Designing a minibinder for an MmcQ/YjbR family protein

The target is an MmcQ/YjbR family DNA-binding protein from Phenylobacterium sp.

Target sequence: MKVRFCNDGSSRMVSADDFRQMALSLPRAVEKQVLGSQEFRIRDKASATVGWPEPGWAVVRLTPKDQAAFMGKSPALSPEPGGRGRRGVTRVRLAGLDAGLMAPLVQAAWRLVHDASQARA

Starting binder: DRRIMEAFKKMSAKELFAALISLLEELKKAEGNPKEEARLIRLIRFAARLAQEKDPDVYEAFWRIAQQ

Backbone model:
């Protein structure tokens, strides 16, 4: 049960540190700082970034199908402008993201990039 | 930096790309100077967001370079 509340007993929105810890818990994930943001990579391919475009935001790579499915569950998600958004790159407003959606979201981004890197490994 | 940001708003996507590349070079030179690094990162982030609004393909090209 993930309902181990924070030690202070509050039920909090997703923080940047919560996102970071989840992203780094996944196999082969490594962190790289890019222009003041933290990017998470699997075999040198970016799956997600926290702190972009602003503090309190993140970006995740999803398939267009997963993007649509997650957007149907939360208004905190929106496509990036242009072709990146059409290809599934998705902005996340962390303050509005339900805590129960964070892990599936990060895992979906990890899986996309992990599967792509396995095709060339 | 307000004047620089106002100038960015008037630039085309191609001009913003050239400015962004120049700012990345300045950022490399600023290594070891946290105040200057922070200032340059703010300018780069502002210009990159403008570039994304004007031409997402130019933004994507820049981001690939920045990730290296």
């Amino acid at each position: 049960m993930k309902v181990r509340f924070c030690n202070d007993g509050s039920s909090r929105m997703v923080s940047a540190d919560d996102f970071r810890q989840m992203a780094l818990s996944l196999p082969r994930a490594v962190e790289k700082q890019v222009l003041g943001s933290q990017e998470f990579r699997i075999r040198d391919k970016a799956s997600a970034t926290v702190g972009w475009p602003e503090p309190g935001w993140a970006v995740v790579r999803l398939t267009p199908k997963d993007q649509a499915a997650f957007m149907g569950k939360s208004p905190a998600l929106s496509p990036e402008p242009g072709g990146r958004g059409r290809r599934g790159v998705t902005r996340v407003r962390l303050a509005g993201l339900d805590a129960g959606l964070m892990a599936p979201l990060v895992q979906a981004a990890w899986r996309l990039v992990h599967d792509a890197s396995q095709a060339r490994a | 930096d307000r004047r620089i940001m106002e100038a960015f708003k008037k630039m085309s996507a191609k001009e913003l790309f050239a400015a962004l590349i120049s700012l990345l070079e300045e950022l490399k030179k600023a290594e070891g100077n946290p105040k200057e690094e922070a200032r340059l990162i703010r300018l780069i982030r502002f210009a990159a967001r403008l570039a994304q609004e004007k031409d997402p393909d130019v933004y994507e090209a820049f981001w690939r370079i920045a990730q290296q």

All structures and binding changes described here are computed predictions, not experimental observations.

1. Problem: What happens when the binder changes from A to F at position 66 and Q to Y at 68? A66 rests against target L35, and Q68 makes a backbone hydrogen bond to target K32. Solution: Predicted affinity falls sharply, so the starting design stays. Neither ring finds a steady contact, and binder I44 and F62 lose target L35. The added bulk may disturb packing there.

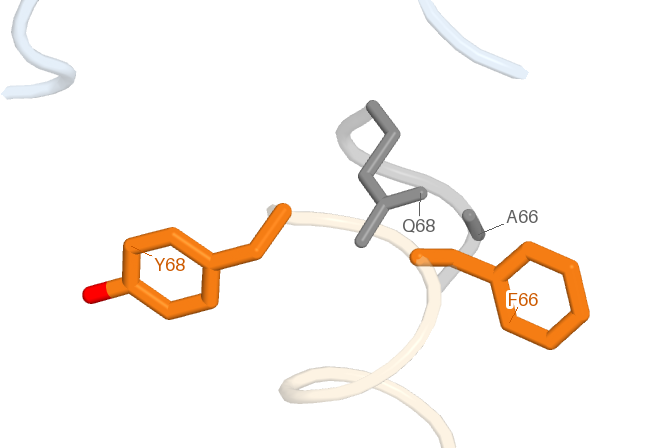
A66F and Q68Y, with old side chains gray and new ones orange; target residues, blue in these close-ups, are too distant to appear. Each close-up shows one of several predicted models, with close polar atoms joined by dashes; the description keeps to bonds found in a majority of the models.

2. Problem: How does I to M at position 21 with Q to E at 52 fare? Binder I21 has no steady target contact, while Q52 hydrogen-bonds to target E80 and R91 and touches P81. Solution: Predicted binding is stronger, and both mutations are carried forward. E52 keeps P81 and forms a salt bridge with R91, while binder Y59 gains target E80. The charge pair is a plausible cause, though M21 may contribute.

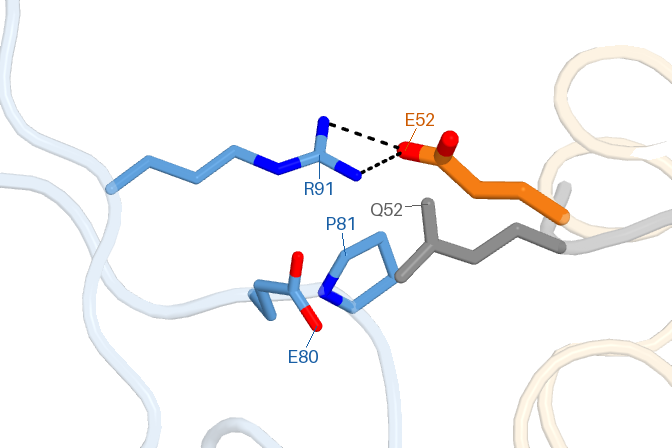
Q52E with target E80, P81 and R91.

3. Problem: What about P to G at position 56 and E to M at 60? In helix 4, binder P56 lies against target P81 and G82, and E60 touches target R84 and pairs with R87. Solution: This mutant is far inferior by the score to the best design so far, and cannot be confidently placed on the target. Glycine may loosen the helix, and methionine cannot form the salt bridge.

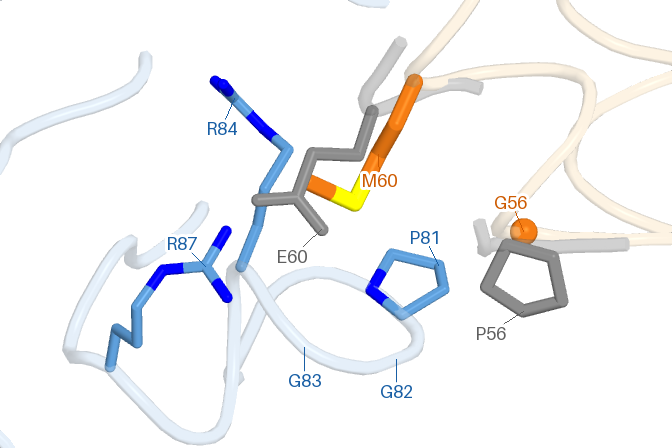
P56G and E60M with target P81, G82, R84 and R87.

4. Problem: What follows from I to K at position 41, P to I at 56 and W to I at 63? Binder I41 touches target L35, P56 meets P81 and G82, and W63 spans L35, W52 and R84. Solution: Predicted affinity decreases greatly, and no reliable binding arrangement emerges. Three nonpolar contact sites change together, so the blame cannot be divided.

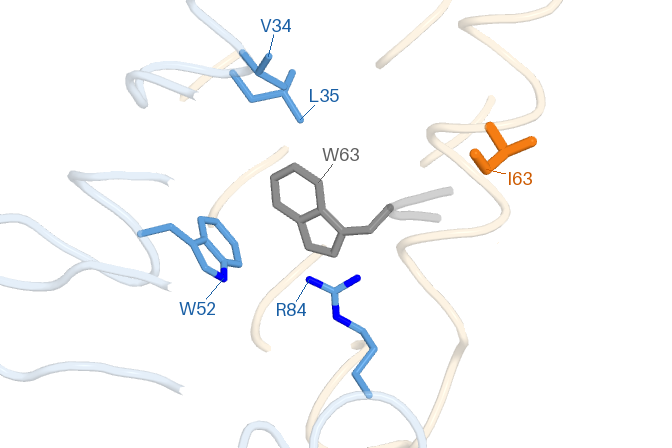
W63I laid onto the earlier design's pose, with target V34, L35, W52 and R84.

5. Problem: How do F to H at position 8, L to M at 23 and A to L at 48 affect binding? Only binder A48, in helix 3, has a steady target contact, with W52. Solution: Predicted affinity rises, and all three mutations are kept. L48 still meets W52, and binder I41 gains target G36. Leucine probably covers the tryptophan ring better, though its effect is not isolated.

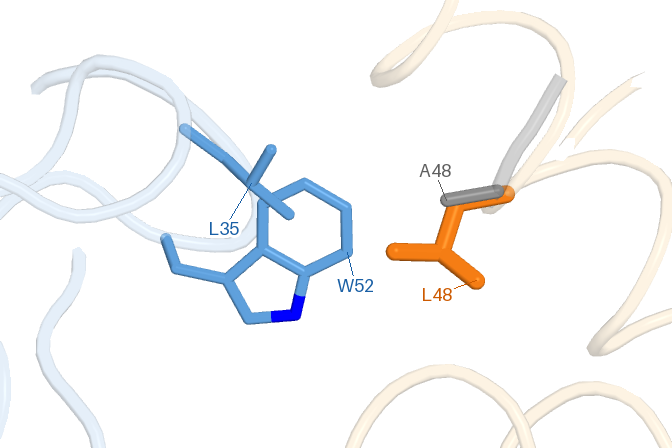
A48L with target L35 and W52.

6. Problem: Does E to Q at position 15 with K to A at 29 matter? Neither of these binder helix 2 residues steadily touches the target. Solution: Predicted binding is essentially unchanged, and the mutations are not kept. Their replacements also lack steady contacts, which likely explains the tie.

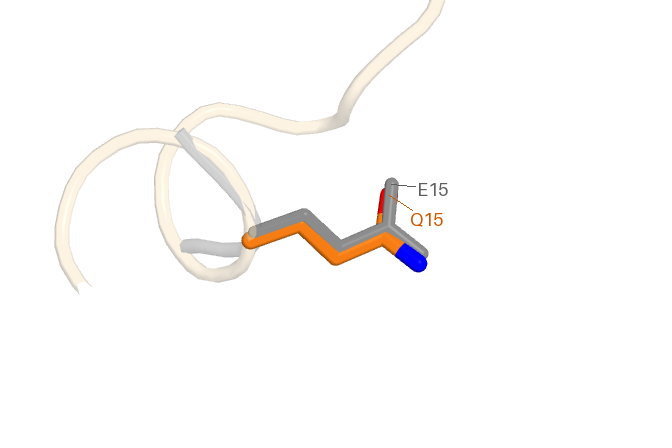
E15Q, with no target residue near enough to draw.

7. Problem: What comes of I to E at position 41 and Q to H at 67? Binder I41 touches target L35 and G36, while Q67 hydrogen-bonds to target E39 and, through backbone, R41. Solution: The calculation disfavors this mutant. E41 keeps L35 and bonds to the G36 backbone, while H67 trades E39 for target V34 and W52. Placing a charge beside leucine and losing the E39 bond may both be costly.

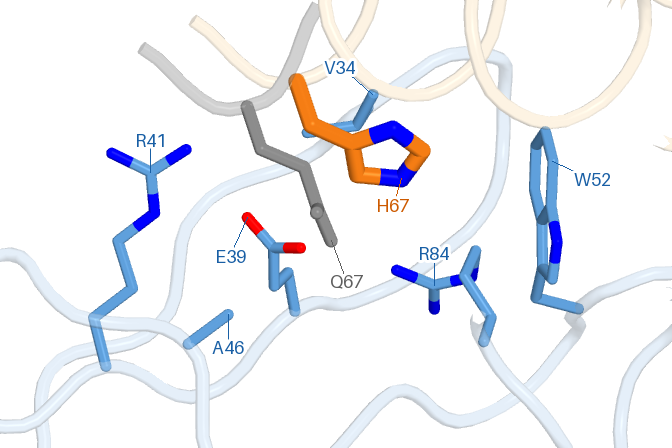
Q67H with target V34, E39, R41 and W52.

8. Problem: How does the binder respond to E to R at position 52 and A to K at 66? Its E52 pairs with target R91, and A66 grazes target V34 and L35. Solution: Predicted binding is much weaker. R52 brings positive charge near R91, and K66 presses against the two nonpolar residues. Repulsion and a poorly accommodated lysine are both plausible causes.

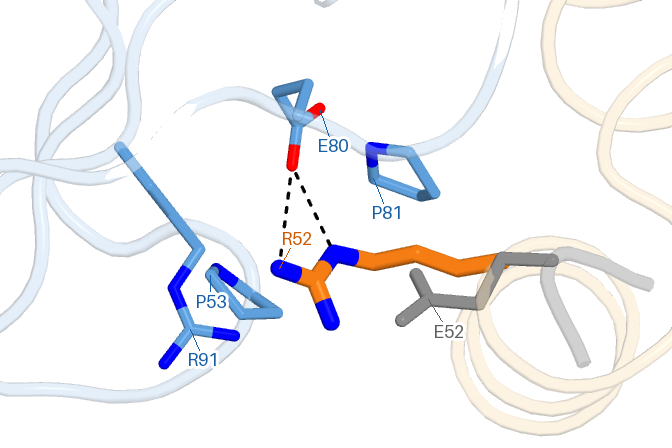
E52R with target P53, E80, P81 and R91.

9. Problem: What if E to R at position 52 comes with R to Q at 45? Binder E52 pairs with target R91. Binder R45 lies on target W52 and hydrogen-bonds to S37 and the backbone of L35, G51 and P53. Solution: Predicted affinity falls steeply, and the model finds no trustworthy pose. Besides the charge reversal, glutamine is probably too short to sustain arginine's network.

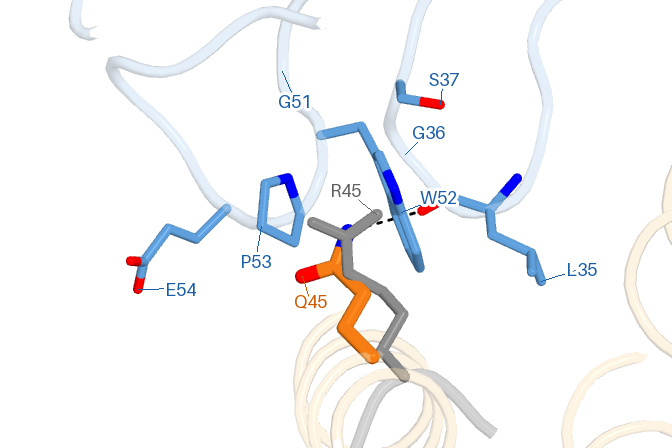
R45Q with target L35, S37, G51, W52 and P53.

10. Problem: What do E to Q at position 53 and F to I at 62 do? Binder E53 has no steady target contact, and F62 only brushes target L35. Solution: The mutant is superior by the score and becomes the best design so far. Neither new residue steadily touches the target. Binder Y59 gains target P81, but the contacts offer little explanation.

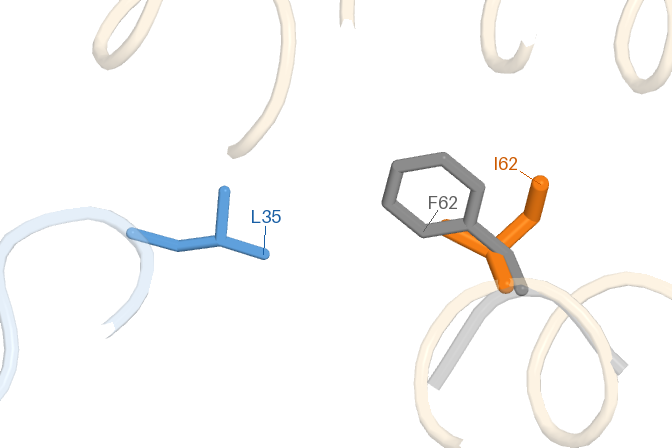
F62I with target L35.

11. Problem: How does the combination of L to Y at position 48, R to A at 49 and Y to F at 59 fare? Binder L48 touches target W52, and R49 touches W52 and P53 and pairs with E54. Binder Y59 hydrogen-bonds to target W52, E80 and R91. Solution: Predicted affinity decreases markedly. Y48 retains W52, but A49 and F59 hold no steady contacts. Losing the salt bridge and the tyrosine hydroxyl probably hurts.

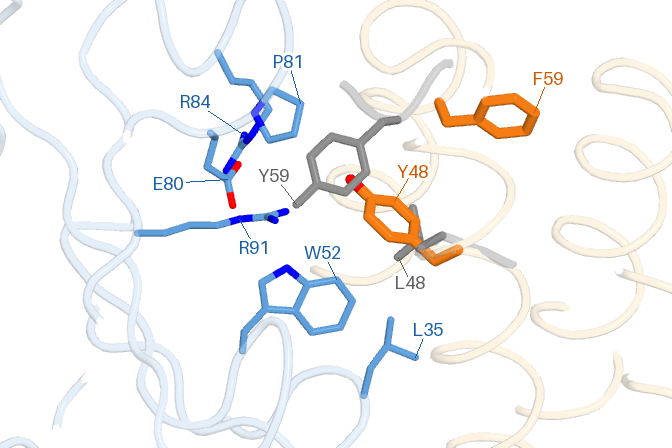
L48Y and Y59F with target L35, W52, E80 and R91.

12. Problem: What is the effect of E to D at position 52 and A to M at 66? Binder E52 meets target P81 and R91, and A66 touches target L35. Solution: The calculation strongly disfavors the pair. Both new residues keep those contacts, but binder I41, R49 and Q67 each lose one. Aspartate's shorter reach or methionine's bulk may shift the fit.

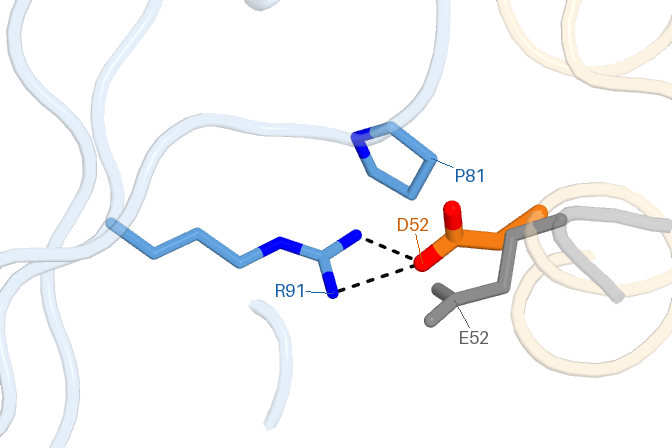
E52D with target P81 and R91.

13. Problem: What about L to E at position 27 and P to K at 56? Binder L27 grazes target L35, and P56 rests on target P81 and G82. Solution: Predicted binding is far weaker. K56 keeps both partners, E27 has none, and binder R45 loses its bond to target S37. Proline's rigidity may matter, or glutamate may unsettle the binder's fold.

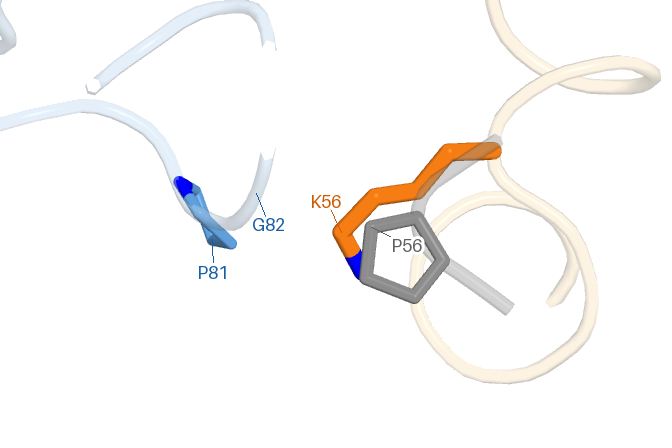
P56K with target P81 and G82.

14. Problem: What results from R to K at position 49, W to Y at 63 and Q to N at 67? Binder R49 contacts target W52, P53 and E54, W63 contacts L35, W52 and R84, and Q67 contacts E39 and R41. Solution: This mutant is greatly inferior by the score. Of those partners, K49 keeps only E54, Y63 loses L35, and N67 loses E39. The chemistry is similar, but the smaller side chains seem to lack reach.

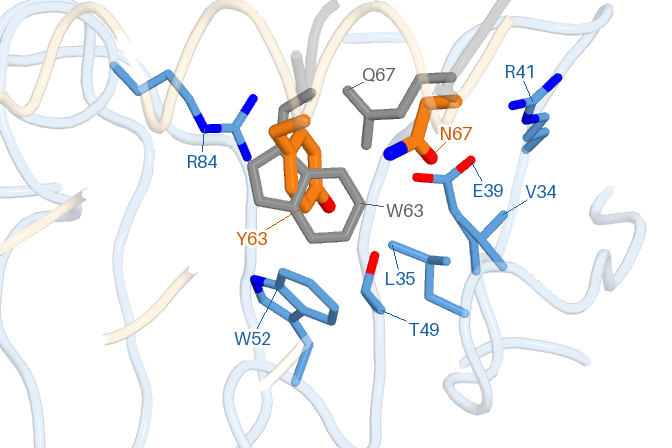
W63Y and Q67N with target L35, E39, R41, W52 and R84.

15. Problem: How do E to Q at position 26, E to R at 52 and Y to F at 59 play out? Binder E26 has no steady target contact, E52 pairs with target R91, and Y59 bonds to target W52, E80 and R91. Solution: Predicted affinity falls a long way. R52 pairs with E80 but sits near R91, and F59 merely touches W52. The new salt bridge apparently cannot offset the repulsion and lost hydrogen bonds.

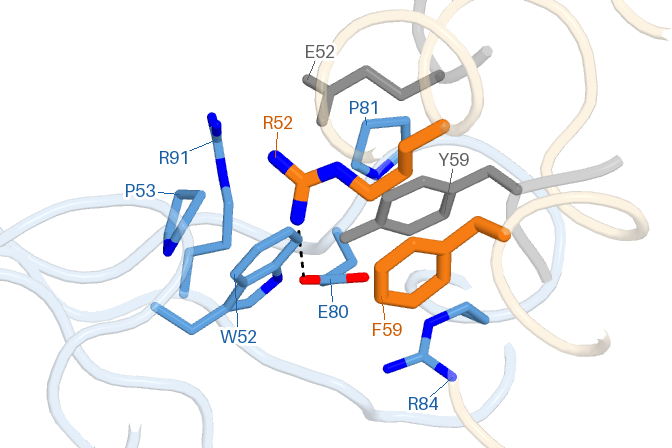
E52R and Y59F with target W52, E80, P81 and R91.

16. Problem: What happens with R to I at position 49 and Q to R at 67? Binder R49 contacts target W52, P53 and E54, and Q67 hydrogen-bonds to target E39. Solution: Predicted affinity decreases. I49 keeps only W52, while R67 forms a salt bridge with E39 but approaches target R84. That repulsion and the lost E54 pairing may outweigh the gain.

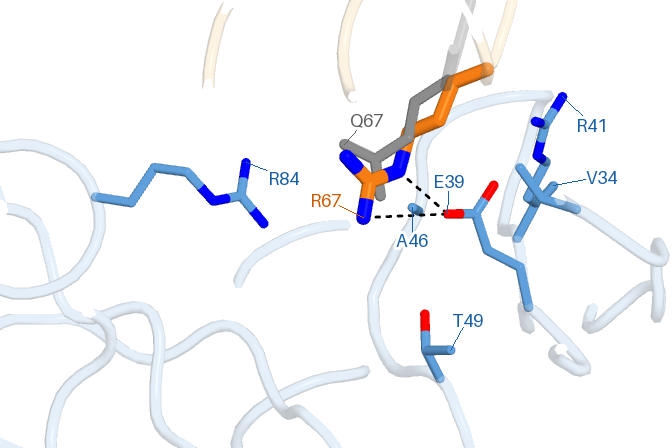
Q67R with target E39, R41 and R84.

17. Problem: What do I to T at position 44 and E to K at 52 bring? Binder I44 lies against target L35, and E52 pairs with target R91. Solution: Predicted binding is much weaker, and the binder's placement is uncertain. Threonine offers less nonpolar surface, and lysine would likely repel R91.

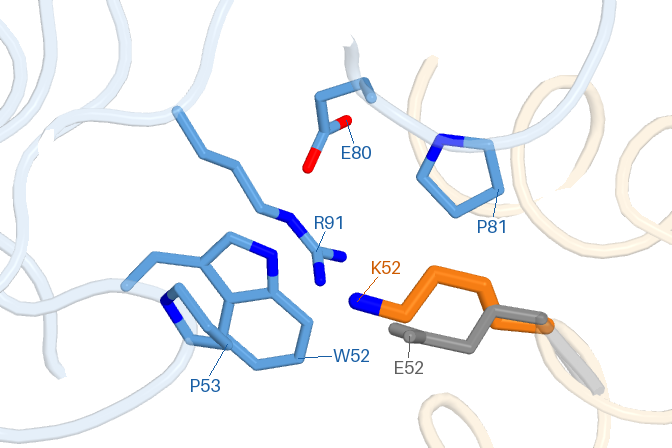
E52K laid onto the earlier design's pose, with target E80, P81 and R91.

The best design overall is mutant 10, which also carries the mutations of mutants 2 and 5. Its modelled interface is confident, and its predicted binding is far stronger than at the start.

Final binder: DRRIMEAHKKMSAKELFAALMSMLEELKKAEGNPKEEARLIRLIRFALRLAEQKDPDVYEAIWRIAQQ

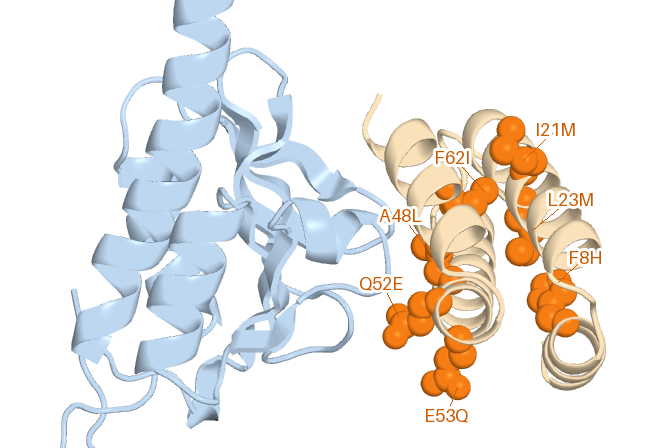
The final complex, with the target pale blue, the binder pale orange and side chains that differ from the start as orange spheres.

Because every mutant combines mutations, the preferences at single positions are inferences. The predictions favor nonpolar cover for target L35 and W52, supplied by binder I41, I44, L48, W63 and a small A66, with binder P56 against target P81 and G82. They favor hydrogen bonds from binder R45 to the target's backbone, from the Y59 hydroxyl to target W52, E80 and R91, and from Q67 to target E39. Binder R49, E52 and E60 provide opposite charges for target E54, R91 and R87, respectively. The predictions argue against positive charge at binder position 52, bulk at 66, charge at 41, replacing P56, and shortening the side chains that reach across the interface.